The target is a DUF6527 family protein from Alphaproteobacteria.

Target sequence: MRYQLTEIERFPAQIEPGVLYYSQEFKMCAHRCACGCGDVIQLPVDNQNYRITVGAKGVTLRPSIGNWNVCDAHYYITDGGVEWMPTWSAEQVAAGRAAEDARRDNYYARKATWSKRIKLWLVSLLSWFRRG

Starting minibinder: MSEGEYRVRLAVTETSPLVEAIATVIEEDDEIVRLRIEDLESGDVYEAEVPRSFWLGARTFPLPRLDPRNIRGLRRVRRR

This is the structural model for those sequences.
Amino acid sequence: MRYQLTEIERFPAQIEPGVLYYSQEFKMCAHRCACGCGDVIQLPVDNQNYRITVGAKGVTLRPSIGNWNVCDAHYYITDGGVEWMPTWSAEQVAAGRAAEDARRDNYYARKATWSKRIKLWLVSLLSWFRRG
Amino acid sequence: MSEGEYRVRLAVTETSPLVEAIATVIEEDDEIVRLRIEDLESGDVYEAEVPRSFWLGARTFPLPRLDPRNIRGLRRVRRR
């Protein structure tokens, strides 16, 4: 199976298999899972999440896709092709998620005062719930 | 006022099944949207953060997928 990149301003309601849709405005891409299950996967695209690169051989998306919630498909999209990867155990999936979350949380913690205010608000709310 | 409830698919973890849920925006700024997400089957309620640009694009889909790759800080809150 192959993917071609299509840059759009607005996503169509029904996306086509074999097409990776990308919007610069939304910083987002969408594609149907490579295994053929029909699942639509929406991913944030920026330096801290997924990255799209276009080369002479086609589109590359990083990091990998693990569709563990639906079909256990695990793959890279590389140069327009699908590179199939081994299925991970739940432990391996959890470990990979923890590493990605740590990287993203560090980045956003430096930039987001809103995140600080939300944390302070949540602590206050929990204190309210614990008081008798 | 015109804010709606958005029907979405939610995966609580990287391996949990997708469930249908209702997402409501409870707070937002220029960069982040905070969502309240109610699982339609279990009634469990969650809160999470998502990049604003992503949410604006994702909500244009009929049934967008929210999962740990695109949401942050997912946490269960008290059930009604």
């Amino acid at each position: 199976m192959r993917y071609q990149l299509t840059e759009i301003e607005r996503f169509p309601a029904q996306i086509e298999p074999g097409v990776l849709y990308y919007s610069q405005e939304f910083k987002m891409c969408a594609h149907r899972c490579a295994c053929g299950c029909g699942d639509v996967i929406q991913l944030p695209v920026d330096n801290q999440n997924y990255r799209i690169t276009v080369g002479a051989k086609g589109v590359t998306l990083r990091p990998s896709i693990g569709n563990w919630n639906v079909c256990d498909a695990h793959y890279y999209i590389t140069d327009g092709g699908v590179e199939w990867m081994p299925t991970w155990s739940a432990e391996q999936v959890a470990a990979g998620r923890a590493a990605e979350d740590a990287r993203r949380d560090n980045y956003y913690a430096r930039k987001a005062t809103w995140s600080k205010r939300i944390k302070l608000w949540l602590v206050s709310l929990l204190s309210w719930f614990r008081r008798g | 006022m015109s804010e709606g409830e958005y029907r979405v698919r939610l995966a609580v973890t990287e391996t949990s099944p997708l469930v249908e849920a209702i997402a409501t925006v409870i707070e937002e700024d220029d960069e982040i949207v905070r969502l309240r997400i109610e699982d339609l089957e279990s009634g469990d309620v969650y809160e999470a953060e998502v990049p604003r640009s992503f949410w604006l694009g994702a909500r244009t889909f009929p049934l967008p997928r929210l999962d740990p790759r695109n949401i942050r800080g997912l946490r269960r809150v008290r059930r009604r």

All structures and effects on binding described here come from computation, not from experiment.

## Step 1

Changing the binder's E to R at position 14 and F to L at position 54 is predicted to impair binding. E14 forms a salt bridge with target R97, whereas R14 pairs with target D101 but brings positive charge near target R97 and R104. The smaller L54 loses contact with target Q42 and L43 and a backbone hydrogen bond to target F26. Either change could be responsible.

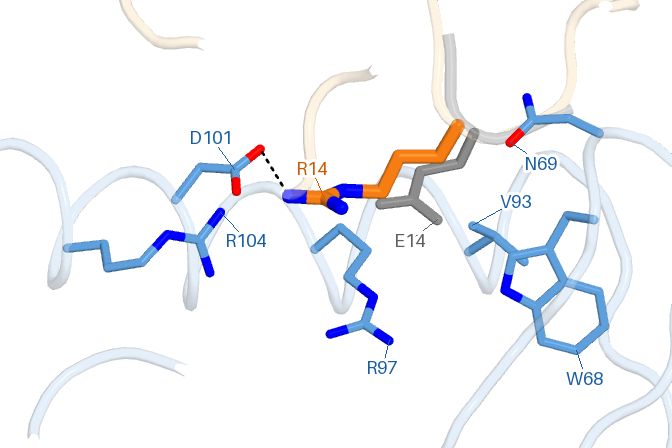
E to R at position 14 near target R97, D101 and R104, with the old side chain gray, the new one orange and target residues blue. Each close-up shows one of several predicted models, with close polar atoms joined by dashes; the text follows the consensus of the predictions, so the two can differ.

## Step 2

With R to F at position 9 and A to P at position 58, the predicted effect is strongly negative, and no reliable binding pose emerges. Phenylalanine cannot reproduce R9's salt bridge to target D39 or its hydrogen bond to the target V40 backbone. Proline may also distort the binder helix where A58 rests against target M28.

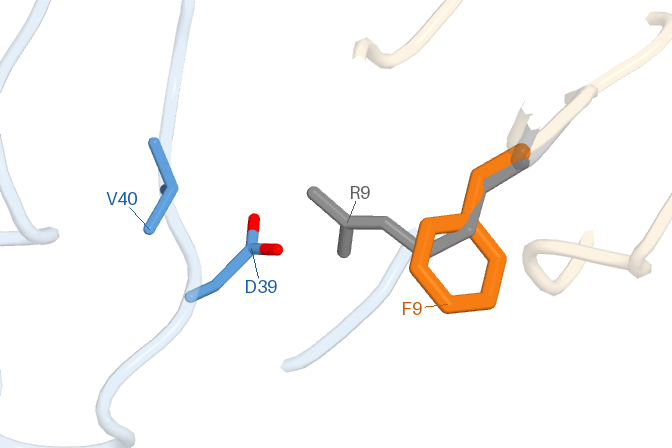
R to F at position 9, overlaid on the parent's pose, beside target D39 and V40.

## Step 3

The modelled interface improves with E to D at position 14 and T to Q at position 60. D14 keeps the glutamate's contacts, including the salt bridge to target R97. T60 only grazes target F11, while the longer Q60 hydrogen-bonds to that residue's backbone and packs against target F11 and F26. This added reach is the likelier source of the gain. Both mutations enter the parent sequence, the best design so far.

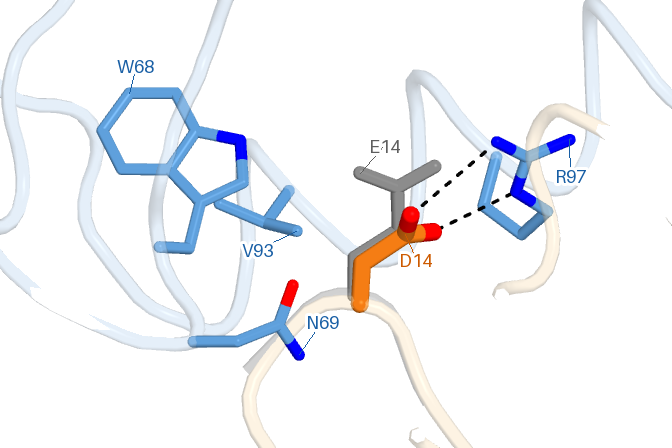
E to D at position 14, with target N69, V93 and R97.

## Step 4

A variant carrying D to Q at position 14 and G to F at position 57 underperforms badly in silico. Neutral Q14 gives up the salt bridge to target R97. F57 adds packing against target F11, F26, M28 and Q42, but binder R9 and S53 lose hydrogen bonds to the target backbone, so the bulky ring may displace its neighbors. The parent sequence stays.

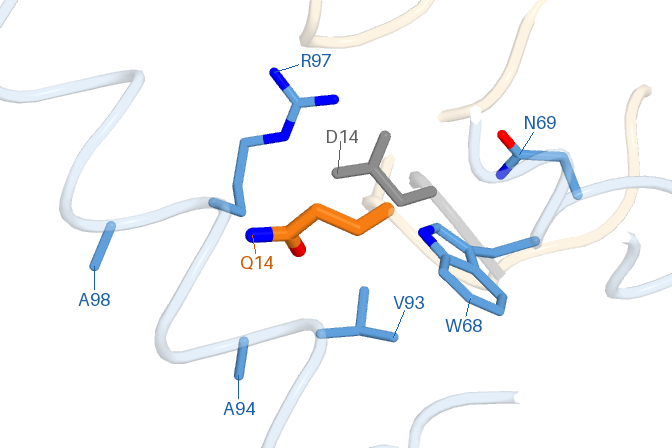
D to Q at position 14, near target N69, V93 and R97.

## Step 5

Together, S to M at position 53 and F to L at position 61 are predicted to improve binding. M53 trades serine's hydrogen bond to the target F26 backbone for packing along target E25 and F26. L61 retains target I15 and Q42 but covers less surface than phenylalanine. Binder Q60 shifts from target F26 toward R10, and binder R69 gains a hydrogen bond to the target G66 backbone. The contacts do not clearly explain the gain. Both mutations are kept.

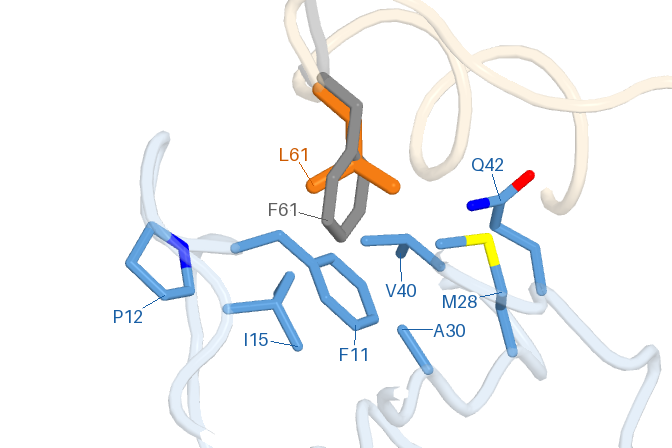
F to L at position 61, among target F11, I15, M28 and Q42.

## Step 6

The next variant combines T to S at position 15, L to Y at position 18, R to Y at position 65 and N to D at position 70, and the modelled interface deteriorates sharply. Y18 packs against target N69 and V70, but S15 loses target V93. Y65 exchanges the salt bridge to target D39 for a hydrogen bond and releases target N67 and N69. D70, lacking an amide donor, cannot keep the hydrogen bond to the target Q42 backbone.

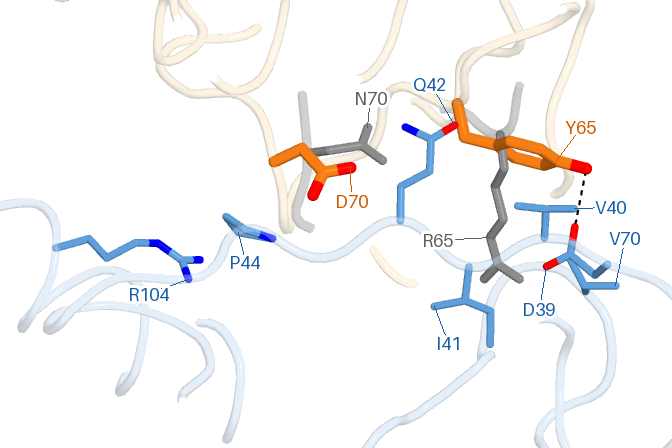
R to Y at position 65 and N to D at position 70, near target D39, Q42 and P44.

## Step 7

Introducing T to V at position 13 and Q to E at position 60 has a strongly negative predicted effect. V13 preserves the main-chain hydrogen bond to target N69. E60 leaves target R10 and F11 and touches F26 instead. A carboxylate cannot donate a hydrogen bond to the target F11 backbone as glutamine can, which plausibly contributes to the decline.

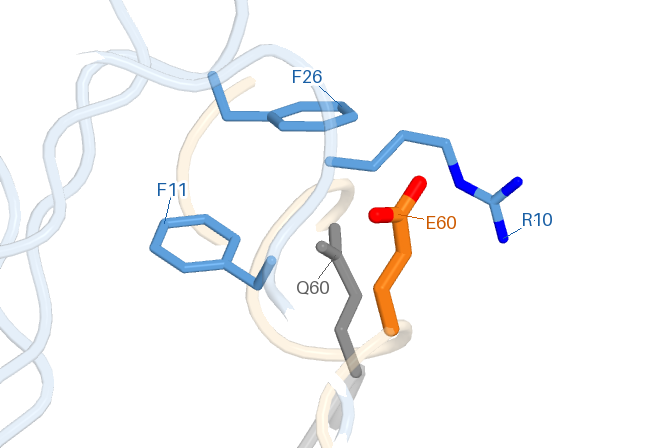
Q to E at position 60, with target R10, F11 and F26.

## Step 8

The pairing of L to F at position 18 with I to A at position 71 is predicted to impair binding severely, leaving no dependable pose. In the parent sequence, L18 only brushes the target, and I71 bonds to target R104 through its main chain. These contacts offer little explanation, although the size changes might disturb the binder's own loops.

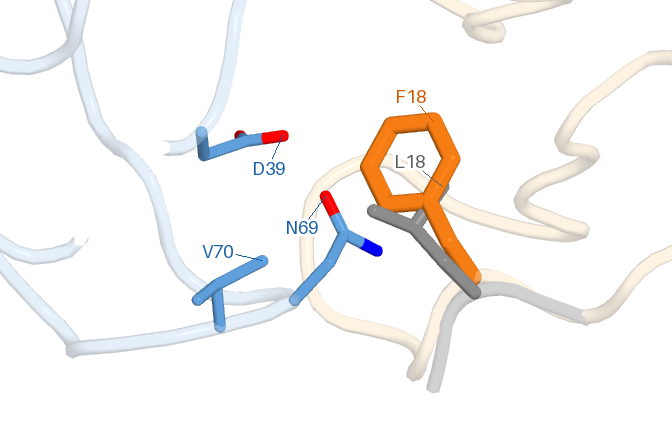
L to F at position 18, superimposed on the parent's pose, near target D39, N69 and V70.

## Step 9

After L to P at position 18 and L to A at position 61, the design falls far short of the parent sequence in silico. Position 18 remains marginal to the interface. Alanine is too short to maintain L61's packing against target I15 and Q42, and binder R9 and Q60 lose polar contacts. New contacts with target Y108 and K111 apparently do not compensate.

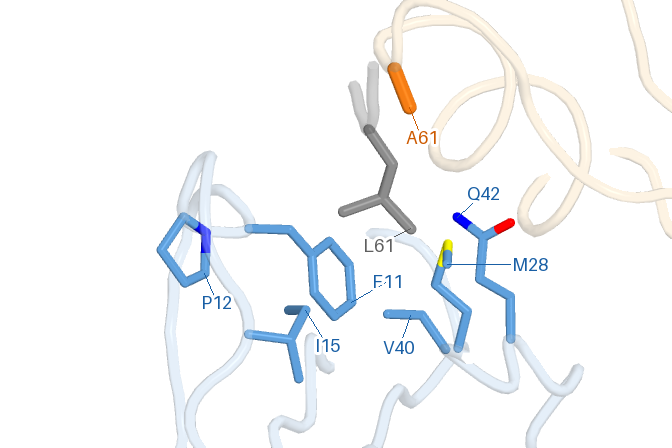
L to A at position 61, facing target I15 and Q42.

## Step 10

The modelled interface deteriorates markedly with A to T at position 11 and P to D at position 64. T11 gains packing and a hydrogen bond with target N69, while D64 loses proline's faint contact with target Q42. Elsewhere, binder F54 loses its backbone hydrogen bond to target F26. One possibility is that the rigid proline helps shape the binding loop.

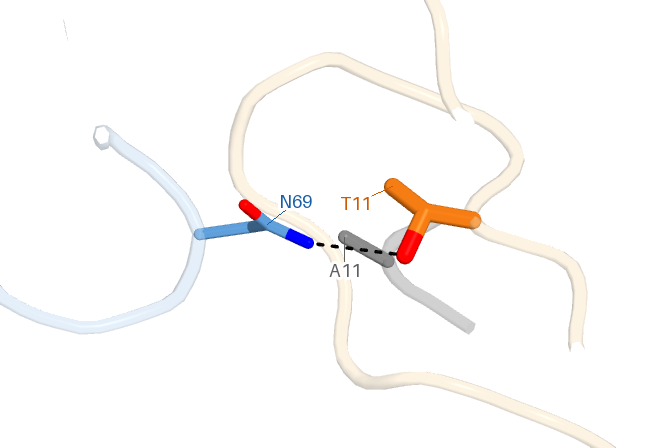
A to T at position 11, beside target N69.

## Step 11

Combining R to N at position 9, A to N at position 58, L to Q at position 61 and R to S at position 65 gives a large negative predicted effect and no trustworthy pose. The mutations remove both arginines that pair with target D39 and put a polar group where leucine packs against target I15. Their individual costs cannot be separated.

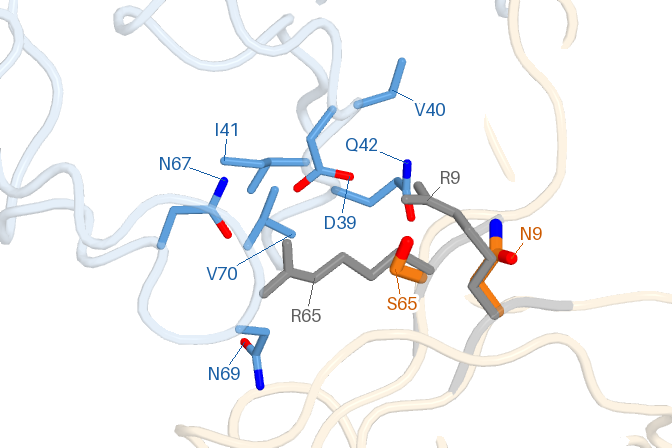
R to S at position 65 and R to N at position 9, laid over the parent's pose, near target D39, V40 and Q42.

## Step 12

A design with R to P at position 9, L to V at position 18, M to A at position 53 and F to Y at position 54 underperforms in silico. P9 abandons target D39 and V40, V18 stays peripheral, and A53 touches target K27 in place of E25. Y54 keeps most of phenylalanine's packing and hydrogen-bonds to the target Q42 backbone. Since a pose survives, R9 seems helpful rather than indispensable.

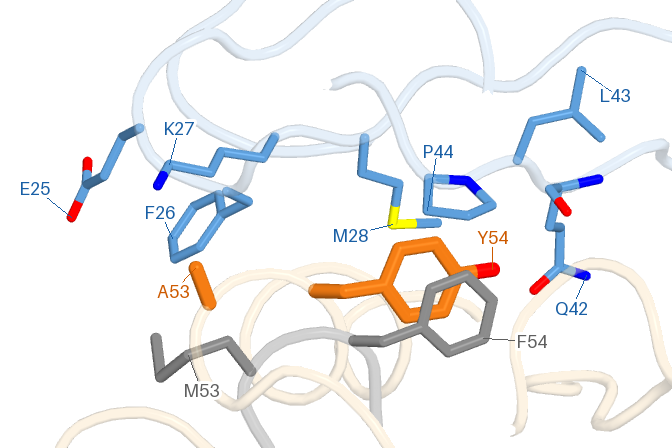
F to Y at position 54 and M to A at position 53, with target E25, F26, M28 and Q42.

## Step 13

The predicted effect is positive for S to T at position 16, D to A at position 39, P to S at position 51 and R to N at position 65. The first three leave their own contacts essentially unchanged. N65 gives up arginine's salt bridge and its bonds to target N67 and N69, but hydrogen-bonds to target D39 and the V40 backbone, suggesting that a compact amide suits this spot. Binder D14 gains a backbone bond with target N69, and binder R72 a salt bridge with target D105. All four mutations join the parent sequence, with the credit unresolved.

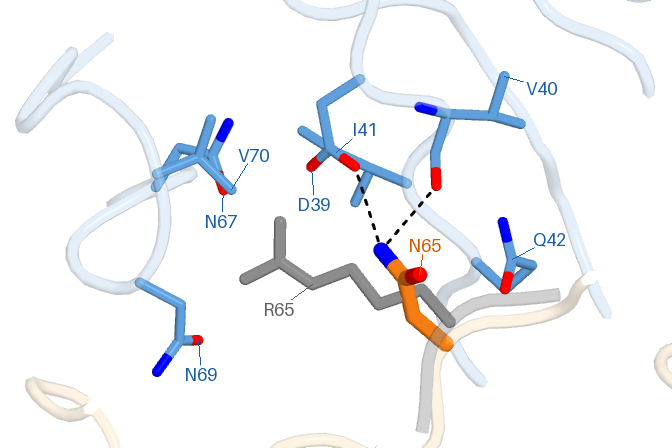
R to N at position 65, near target D39, V40 and Q42.

## Step 14

Mutating A to E at position 58 and R to E at position 72 is predicted to impair binding. E58 adds packing against target M28 and Q42. E72, however, loses both the salt bridge to target D105 and the packing against target Y108, as might be expected when an acid is placed near another acid.

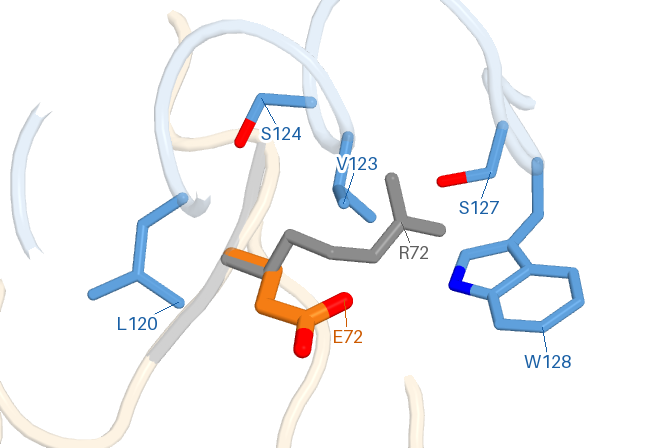
R to E at position 72, with the old binder overlaid on the new pose, near target L120, V123, S124, S127 and W128.

## Step 15

With M to K at position 53 and L to S at position 61, the modelled interface deteriorates substantially. K53 lies against target F26 and the like-charged K27, no longer E25. S61 loses target I15, and binder Q60 and P62 lose packing against the same target loop. As with alanine and glutamine, the result suggests that position 61 needs hydrophobic bulk.

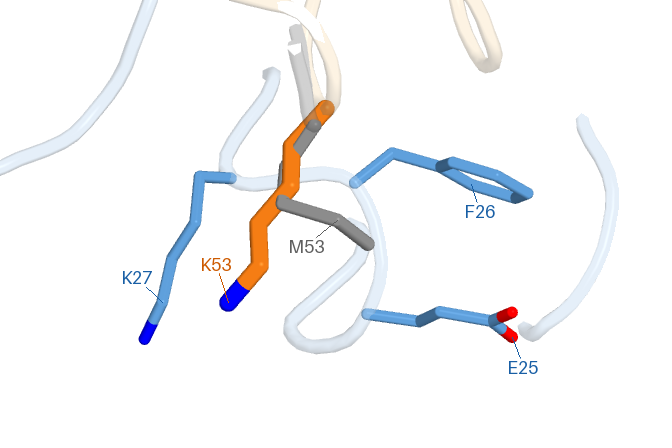
M to K at position 53, beside target E25, F26 and K27.

## Step 16

The combination of F to Y at position 54 and N to H at position 70 underperforms by a wide margin in silico. H70 preserves asparagine's contacts and adds packing against target Q42. Y54, unlike in step 12, loses target L43, Q42 and the backbone bond to target F26. The two larger side chains may crowd each other around target Q42 and P44.

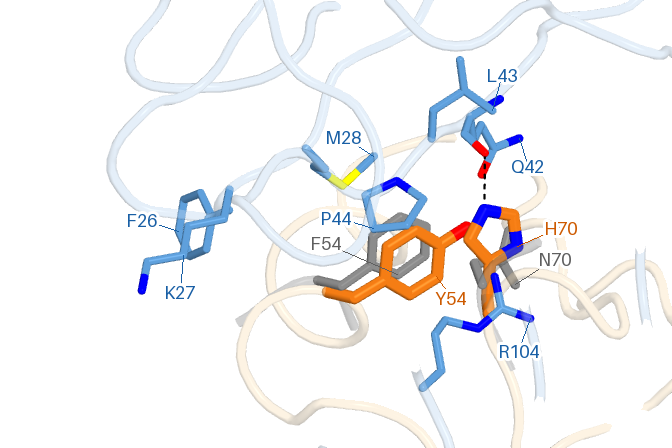
F to Y at position 54 and N to H at position 70, around target F26, Q42 and P44.

## Step 17

Making P to M at position 17, E to Q at position 31, I to T at position 71 and R to E at position 72 is predicted to impair binding greatly. The first two positions have little target contact. T71 loses the main-chain bond to target R104, and E72 touches target Y107 instead of D105 and Y108. Binder D14 and P68 also lose bonds to target R97, suggesting a broad loosening along the target helix.

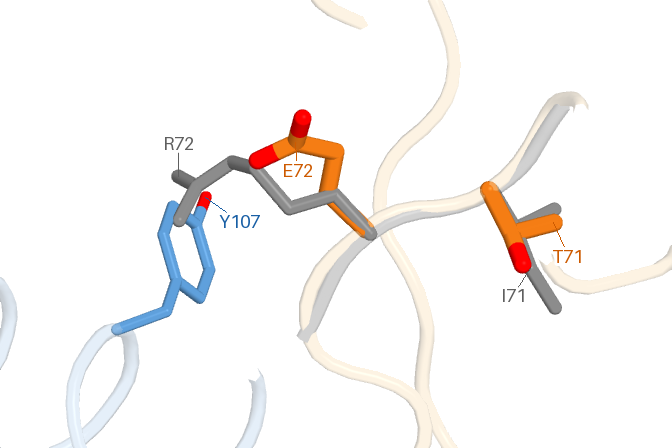
R to E at position 72 and I to T at position 71, with the old binder superimposed on the new pose, near target Y107.

## Step 18

Replacing I with L at position 32 and R with K at position 72 leaves predicted binding essentially unchanged, and the parent sequence is retained. L32 loses target Y108, and K72 only skims target D105 and Y108. Given the glutamate variants, a positive charge at position 72 may matter more than these particular contacts.

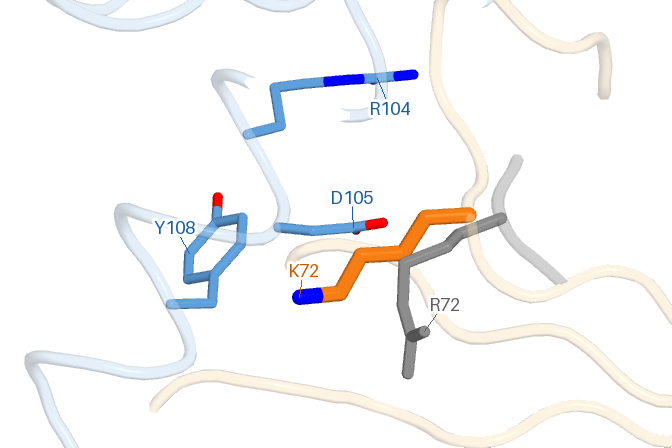
R to K at position 72, near target R104, D105 and Y108.

## Step 19

For P to M at position 62 and R to Q at position 69, the predicted effect is negative. M62 adds a backbone hydrogen bond with target A13 and packs against target Q14. Q69 bonds to target Y50 but loses arginine's contacts with target L43 and the G66 backbone, while binder I71 loses its bond to target R104. Arginine's length may help seat this loop.

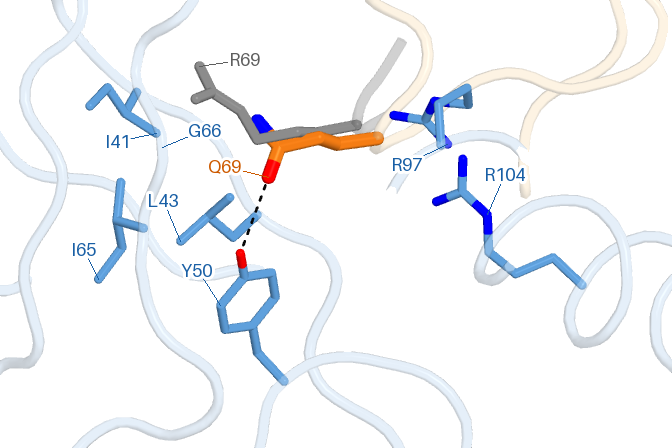
R to Q at position 69, among target L43, Y50, G66 and R104.

## What the predictions favor

The best design carries the mutations of steps 3, 5 and 13. It far outperforms the starting binder in silico, and its interface is modelled with confidence.

Final sequence: MSEGEYRVRLAVTDTTPLVEAIATVIEEDDEIVRLRIEALESGDVYEAEVSRMFWLGARQLPLPNLDPRNIRGLRRVRRR

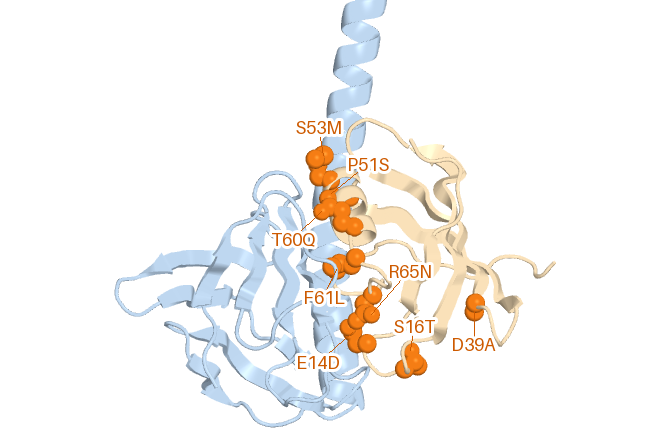
The final complex, with the target pale blue, the binder pale orange and side chains that differ from the start as orange spheres.

Because the mutations came in groups, each preference is an inference. Against the target surface spanning F11, I15, F26, M28 and P44, the predictions favor methionine at binder position 53, phenylalanine at 54, a hydrogen-bonding glutamine at 60 and leucine at 61. Along target D39 to Q42, they favor arginine at binder position 9 and compact amides at 65 and 70.

The target helix is best matched by an acid at binder position 14, facing R97, and a basic residue at 72, facing D105. Binder R69 reaches target L43 and G66, while main-chain bonds from binder residues 13, 14 and 16 hold target N69, and those from 68, 69 and 71 hold target R104.

The predictions argue against removing or reversing these charges, placing small or polar residues at binder position 61, and adding bulk at 57 or around target Q42.